# Side-chain swaps in a nanobody against a Bacteroides DUF4406 protein

The target was a DUF4406 domain-containing protein from Bacteroides, possibly a single domain of it: MNKSVYISLPITGIPHQYVKRKSDLIKKALKQKGYIPISPLEISPEPDKPISYYMGRDIMALLECQAVFFCRGWEKSNGCLLEYHAAQIYGLELIFEEGTEKSLEKVQNAFCSHCGSASVCNRHTQLRGGCQSLLLFTFKVEEALWNK

The starting binder was a nanobody (VHH) of 125 residues: QVQLVESGGGSVQAGGSLRLSCAASGRTFSIYLMAWFRQAPGKERENVAVINLDDGSTYYAESVKGRFTISRDNAKNTVYLQMNSLKPEDTAVYYCAAHNKRYSRYVTEETYDYWGQGTQVTVSS

Computed backbone of the complex, before any changes:
């Protein structure tokens, strides 16, 4: 069975013909490598829906895939960042377009700086599996909200 | 209310260059994307280039990539299309258009809110 790959690419606010062209090129490249590409443009082709409609359907489709392909520019897209963290947390394989490795390091380091363990933890350099320290960087709930 | 006025059109021989201008007036602070479209005789109108006024990102049709450059002058609320290495197939009426909705999932020709009257570009062989 060929591995299914969700295409994570910036869409919002970009002229659709250019997004579609990029998606079509990525689909062709993935098919040539024996993958089954899943594009968000085909998941939710309808215009004028709220962001919850698009992102909910996109995340549902992503979690049904075995891997996620991150396109150039992904680190500046709110949708792609959400998809990255979902894929990281649920252990999907992460595939990055050539030349985006530097951006990945920045996103991972921003995560690590929140947990305070970045300088000593080599788990944060892995592309698969989530960093459990992420769940530990939390803010205290104010006790005043409970003791009125 | 946004008004768009194109200028700089004209006739040029193949291989030549031309620079189009689109001056925006009115509530210009609301404009998110500005674009150039063109329509050749007997053809459907097509997007040629787009510039995002928030971050400066640009997008080009494959037929003009490497030859045309879209740019802006925020001080004058003006967008330019520099057209180099012109070919007879670039002959068309060129339109400037503006899109104000920042969070549209799908940006298509139908989503552009304001349009100029067009300027003719003719490239002779």
């Amino acid at each position: 069975m060929n591995k299914s790959v969700y295409i994570s690419l910036p869409i919002t606010g970009i002229p659709h013909q250019y997004v579609k062209r990029k998606s079509d090129l990525i689909k062709k490249a993935l098919k040539q490598k024996g993958y089954i590409p899943i594009s968000p443009l085909e998941i939710s082709p309808e215009p004028d829906k709220p962001i919850s409609y698009y992102m909910g359907r996109d995340i549902m489709a992503l979690l049904e895939c075995q891997a996620v392909f991150f396109c150039r520019g992904w680190e500046k897209s709110n949708g792609c960042l959400l998809e990255y963290h979902a894929a990281q947390i649920y252990g999907l394989e992460l595939i990055f377009e050539e030349g985006t490795e530097k951006s990945l390091e920045k996103v991972q380091n921003a995560f690590c700086s929140h947990c305070g363990s970045a300088s000593v933890c080599n788990r944060h350099t892995q592309l698969r599996g989530g960093c459990q320290s992420l769940l530990l960087f939390t803010f205290k709930v104010e006790e005043a909200l409970w003791n009125k | 209310q946004v008004q768009l006025v194109e200028s700089g059109g004209g006739s040029v021989q193949a291989g030549g260059s031309l620079r189009l201008s689109c001056a925006a007036s009115g509530r210009t602070f609301s404009i998110y994307l500005m674009a150039w479209f063109r329509q050749a005789p007997g053809k459907e109108r097509e997007n040629v280039a787009v510039i995002n006024l928030d971050d400066g990102s640009t997008y080009y049709a494959e037929s003009v990539k490497g030859r045309f450059t879209i740019s802006r002058d925020n001080a004058k609320n003006t967008v330019y299309l520099q057209m180099n290495s012109l070919k007879p197939e670039d002959t068309a009426v060129y339109y400037c258009a503006a899109h104000n909705k920042r969070y549209s999932r799908y940006v298509t020709e139908e989503t552009y809110d304001y349009w100029g009257q067009g300027t003719q570009v003719t490239v002779s062989s």

The site on the target included a loop from I11 to P15, the helical residues H16, Q17, Y18 and R21, a proline-rich stretch from P40 to P50, and a helix carrying I51, Y54, M55 and D58. Residues are numbered sequentially along each chain, without an antibody numbering scheme. All structures and verdicts on binding here came from computation, and none from experiment.

Each new design was made from the best one so far, called the working design, and compared with it.

## Design 1: V50I and Y112G

Together, V50I and Y112G were predicted to impair binding severely. The binder's V50, in CDR2, had rested against target P15, while Y112 in CDR3 had only grazed that proline. After the swaps, no reliable bound arrangement emerged. Isoleucine may have crowded P15, or glycine may have loosened CDR3 by removing a ring and freeing the backbone, but the effects could not be separated. Both swaps were dropped.

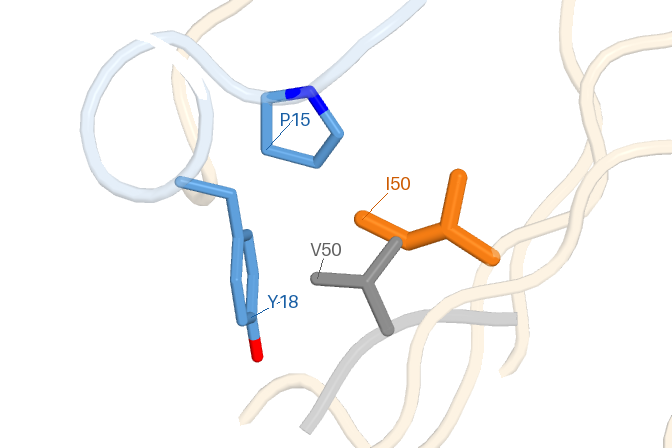
V50I near target P15 and Y18, with the old side chain gray, the new one orange and target residues blue. Each close-up shows one of several predicted models, with close polar atoms joined by dashes; only those that persist from model to model count as bonds in the text.

## Design 2: L33K

The CDR1 swap L33K was computed to be strongly unfavorable. Leucine had lightly brushed target G13 and P15, and with lysine the complex could not be modelled with confidence. Neither target residue offers a countercharge, so the cost may have come from placing a charged group in a sheltered spot. The leucine stayed.

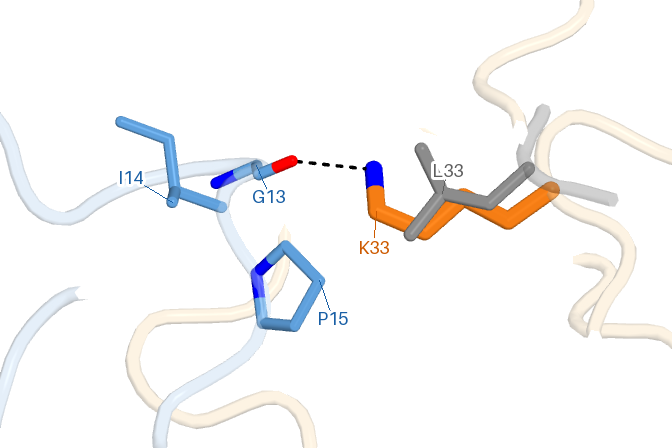
L33K beside target G13, I14 and P15.

## Design 3: R105K and Y106F

Pairing R105K with Y106F in CDR3 was predicted to be very harmful. The binder's R105 had lain against target I11 and Y54 and formed a salt bridge with D58. Its neighbor Y106 had contacted target H16, L41, E46, P47 and Y54 and hydrogen-bonded to the backbone of S44.

The new design had no dependable pose. Lysine keeps the charge but offers fewer hydrogen-bonding options than arginine, and phenylalanine keeps the ring but lacks the hydroxyl. Either loss could have mattered, and neither swap was kept.

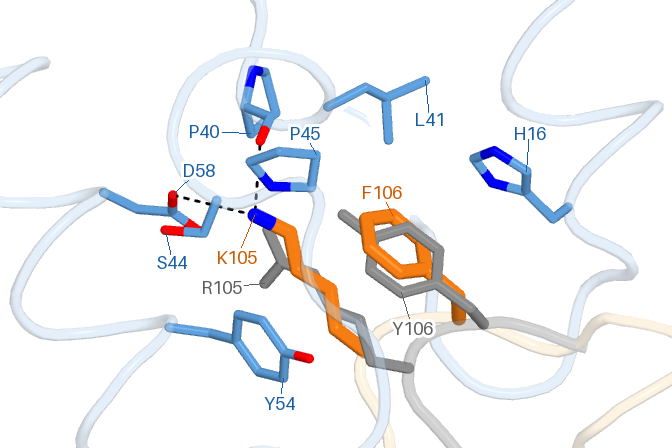
R105K and Y106F among target H16, L41, S44, Y54 and D58.

## Design 4: S104K

S104K, also in CDR3, was predicted to improve binding. Serine had held target G13 through a backbone-to-backbone hydrogen bond. Lysine instead formed a salt bridge with target D48, suggesting that a long, positive side chain could reach a partner that serine could not.

Elsewhere, binder L33 settled against target G13, the hydrogen bond to target Y18 passed from binder N47 to the backbone of Y60, and binder Y106 lost touch with target E46. This became the working design.

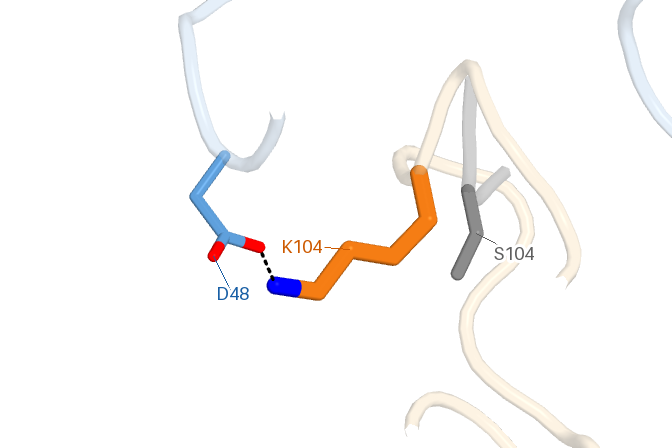
S104K and target D48.

## Design 5: V107I

The CDR3 swap V107I was predicted to be harmless, though it brought no clear gain. Like valine, isoleucine lay along target G13, I14 and P15 and kept the backbone-to-backbone hydrogen bond with H16. Both side chains are branched and nonpolar, and there appeared to be room for the extra carbon. Contacts around target Y18 and R21 were reshuffled, and binder L33 left G13. The working design retained valine.

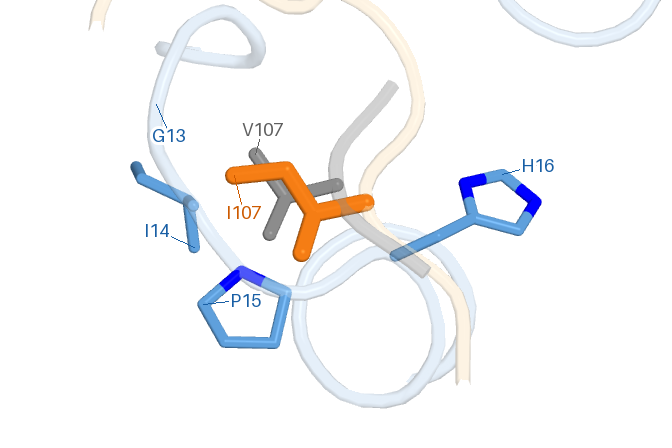
V107I alongside target G13, I14, P15 and H16.

## Design 6: K104Q and R105K

The combination of K104Q and R105K was computed to be unfavorable. Glutamine replaced the salt bridge to target D48 with a hydrogen bond and restored the backbone bond to G13. Lysine at 105 still leaned on target I11 and Y54 but did not pair with D58. Binder L33 also lost its contact with G13.

Weaker pairing with the target's aspartates was a plausible cause, although the blame could not be divided between the swaps. Both were discarded.

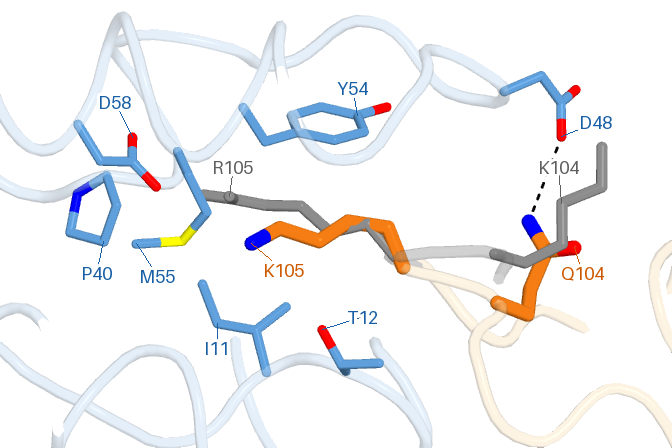
K104Q and R105K with target I11, D48, Y54 and D58.

## Design 7: Y106H

Y106H was predicted to impair binding greatly. In the working design, this tyrosine touched target I11, H16, L41, P45 and Y54 and hydrogen-bonded to the S44 backbone. Histidine contacted only H16 and P47, and the hydrogen bond was gone. Its smaller, more polar ring probably could neither fill this largely nonpolar pocket nor reach S44. Tyrosine was retained.

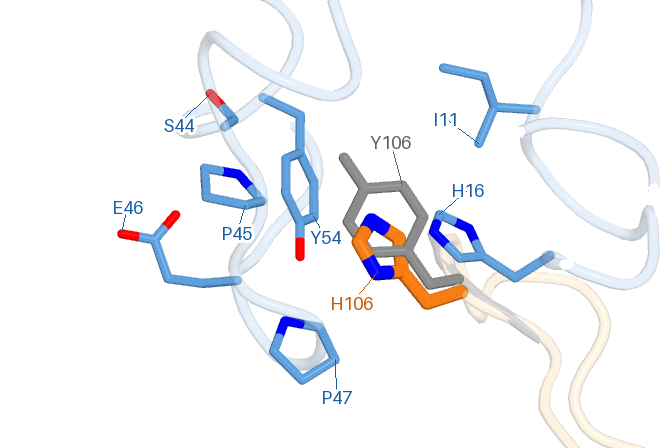
Y106H amid target I11, H16, S44, P45, P47 and Y54.

## Design 8: L33S

L33S was predicted to be helpful. Leucine had pressed against target G13, whereas serine made no lasting contact with the target. Other binder residues took its place: N52 and K101 met G13, and N52 hydrogen-bonded to its backbone. Meanwhile, binder Y32 left G13 and A61 lost a backbone hydrogen bond to target Y18.

A small, neutral side chain may have let its neighbors approach the target loop, without the charge that lysine had brought to this position. The swap joined S104K in the working design.

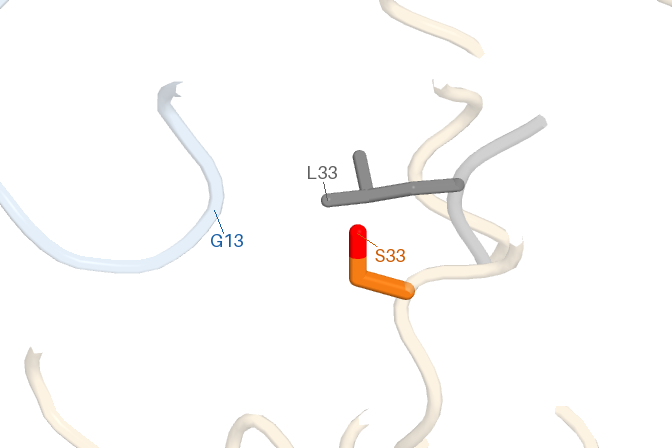
L33S next to target G13.

## Design 9: R102K

A large predicted loss of binding followed R102K in CDR3. Arginine had only skimmed target I51, and lysine had no persistent partner on the target. Binder Y103 gained contact with I51, but K101, K104 and E110 lost contacts with target G13, D48 and P47, respectively.

The arginine's own faint contact did not explain so large an effect. It may have helped to shape CDR3, and it stayed in place.

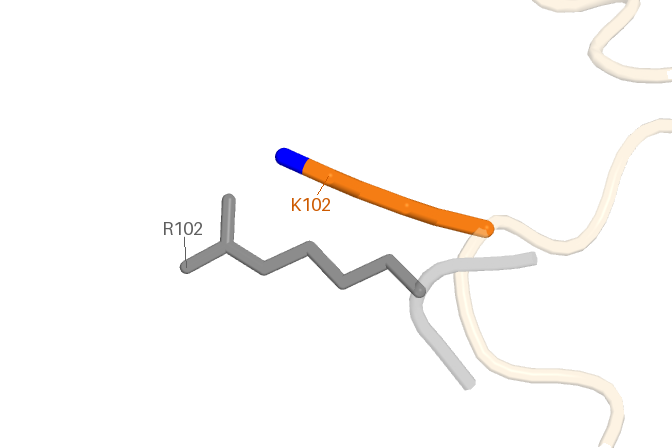
R102K, with no target residue near enough to be drawn.

## Design 10: L53S

In CDR2, L53S was computed to be unfavorable. Neither leucine nor serine was in sustained contact with the target, so the effect was presumably indirect. Binder S33 picked up contact with target G13 and a hydrogen bond to its backbone, while N52 lost its own bond there. The salt bridge between binder K104 and target D48 also disappeared. The swap was not carried forward.

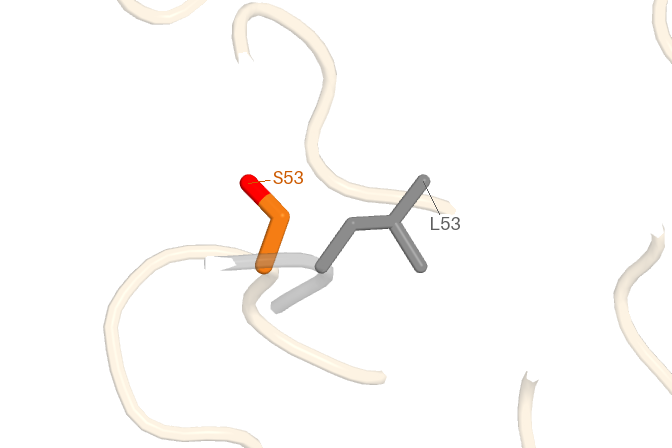
L53S, with the old binder overlaid on the new pose and no target residue within drawing range.

## Design 11: S57D and N100T

S57D in CDR2 and N100T in CDR3 were together predicted to be highly harmful. Neither original residue had engaged the target consistently, nor did the new threonine. The aspartate formed a salt bridge with target K76, outside the site described above, and the binder shifted.

Binder Y32 gained contact with target G13 and N47 with Y18, but N52 left G13 and Y59 left P15. Either swap could have driven the movement, and both were dropped. A new salt bridge was no guarantee of a better predicted interface.

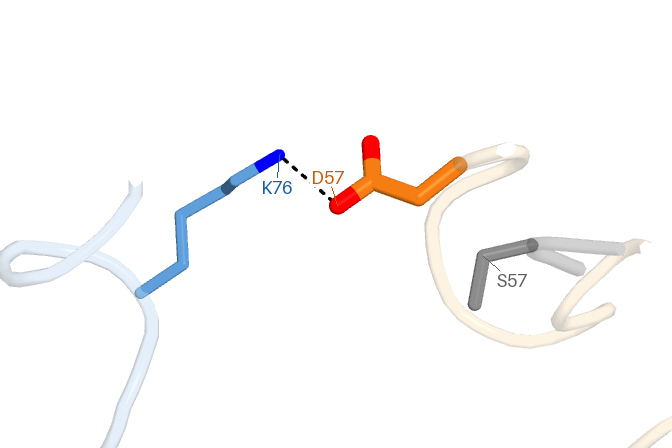
S57D and target K76.

## Design 12: N52S

The CDR2 swap N52S was computed to be very unfavorable. Asparagine had touched target G13 and hydrogen-bonded to its backbone, but serine did neither, perhaps because it was too short. The binder moved, gaining bonds from N47 and A61 to target Y18 while losing the one from Y60. Binder Y59 also parted from target P15, and K101 from G13. Asparagine remained in the working design.

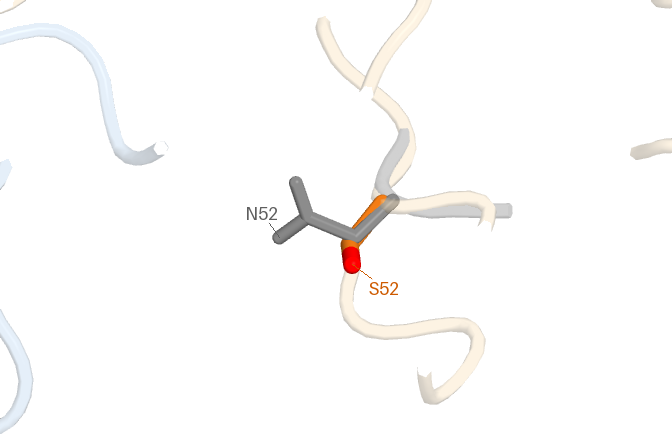
N52S, with the old binder superimposed on the new pose and no target residue close enough to show.

## Design 13: V107K

V107K was predicted to impair binding sharply, and it yielded no trustworthy complex. Valine had covered target G13, I14 and P15 while its backbone bonded to that of H16. Since isoleucine had been tolerated here, the likely problem was a long, charged side chain on a surface suited to compact, nonpolar ones. The swap was rejected.

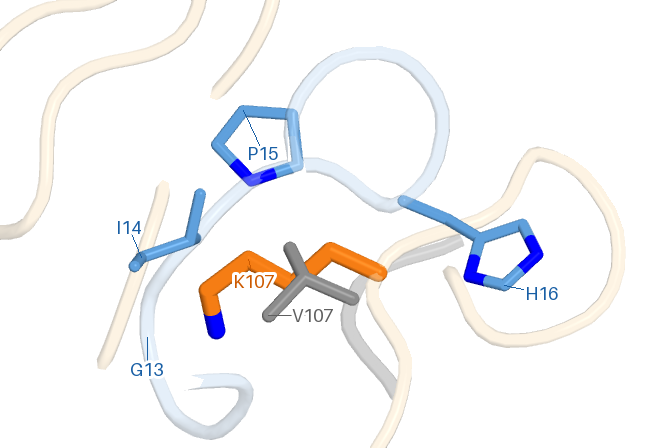
V107K by target G13, I14, P15 and H16.

## Design 14: R105I

R105I was predicted to be severely harmful, leaving the binder without a well-defined placement. Arginine had combined packing against target I11 and Y54 with a salt bridge to D58. Isoleucine could offer nonpolar surface but neither the reach nor the charge. That reading also fitted design 6, in which lysine missed D58. Arginine was kept.

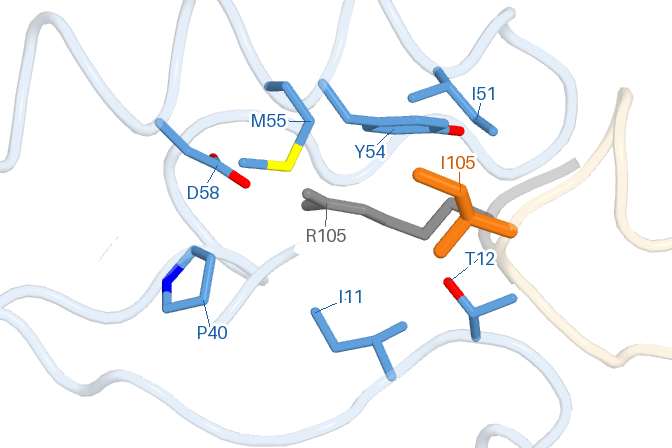
R105I facing target I11, I51, Y54, M55 and D58.

## Design 15: Y32L and S33L

Y32L and S33L in CDR1 were jointly predicted to improve binding. In the working design, neither Y32 nor S33 had kept hold of the target. Now L32 grazed target G13 and L33 sat against it, while binder N52 and K101 withdrew from it. Farther away, binder E62 gained a salt bridge with target R21, and Y103 met target T12 and I51.

Because S33L restored the original leucine, this design differed from design 4 only by Y32L. Its predicted advantage suggested that the best residue at 33 depended on its neighbor, with less bulk at either position perhaps easing the fit. Both swaps were kept.

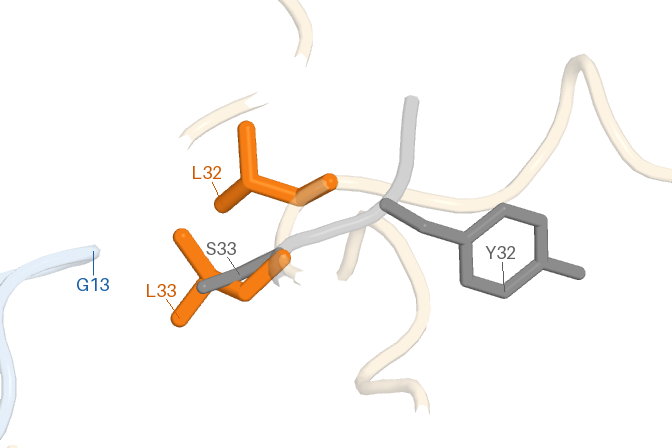
Y32L and S33L near target G13, with the old binder overlaid on the new pose.

## The resulting nanobody

Design 15 was the best overall: QVQLVESGGGSVQAGGSLRLSCAASGRTFSILLMAWFRQAPGKERENVAVINLDDGSTYYAESVKGRFTISRDNAKNTVYLQMNSLKPEDTAVYYCAAHNKRYKRYVTEETYDYWGQGTQVTVSS

It differed from the start only by Y32L and S104K, yet it was predicted to bind far better, and its interface was modelled with confidence.

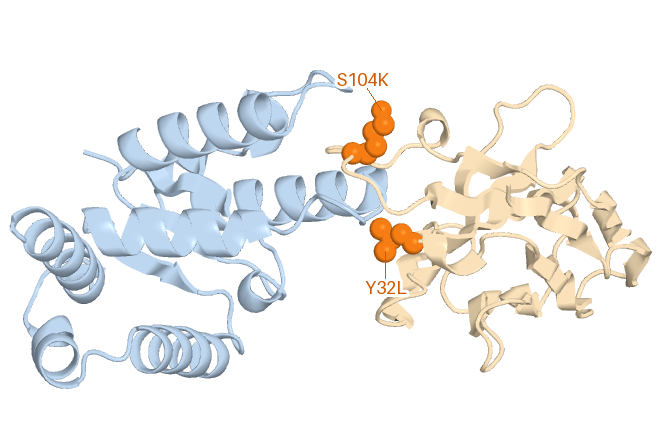
The whole final complex, with the target pale blue, the binder pale orange and side chains that differ from the start as orange spheres.

## What this target wants from a binder

The predictions favored an interface carried by CDR3. They called for lysine at 104 to pair with target D48, and arginine at 105 to lie against I11 and Y54 while reaching D58. Tyrosine suited 106, nestling among target I11, H16, L41 and P45 and bonding to the S44 backbone. Valine or isoleucine suited 107, covering target G13 to P15 with a backbone bond to H16.

Around this core, the best model placed binder L33 on target G13, V50 on P15, Y59 on I14, P15 and Y18, and Y103 on T12, I51 and Y54, with E62 paired to target R21. Leucine was favored at 32 alongside L33.

The predictions argued against lysine at 33 or 107, histidine at 106, and replacing R105. They also favored leaving N52, L53 and R102 alone, since swaps there were costly even though these residues made little or no contact in the best model.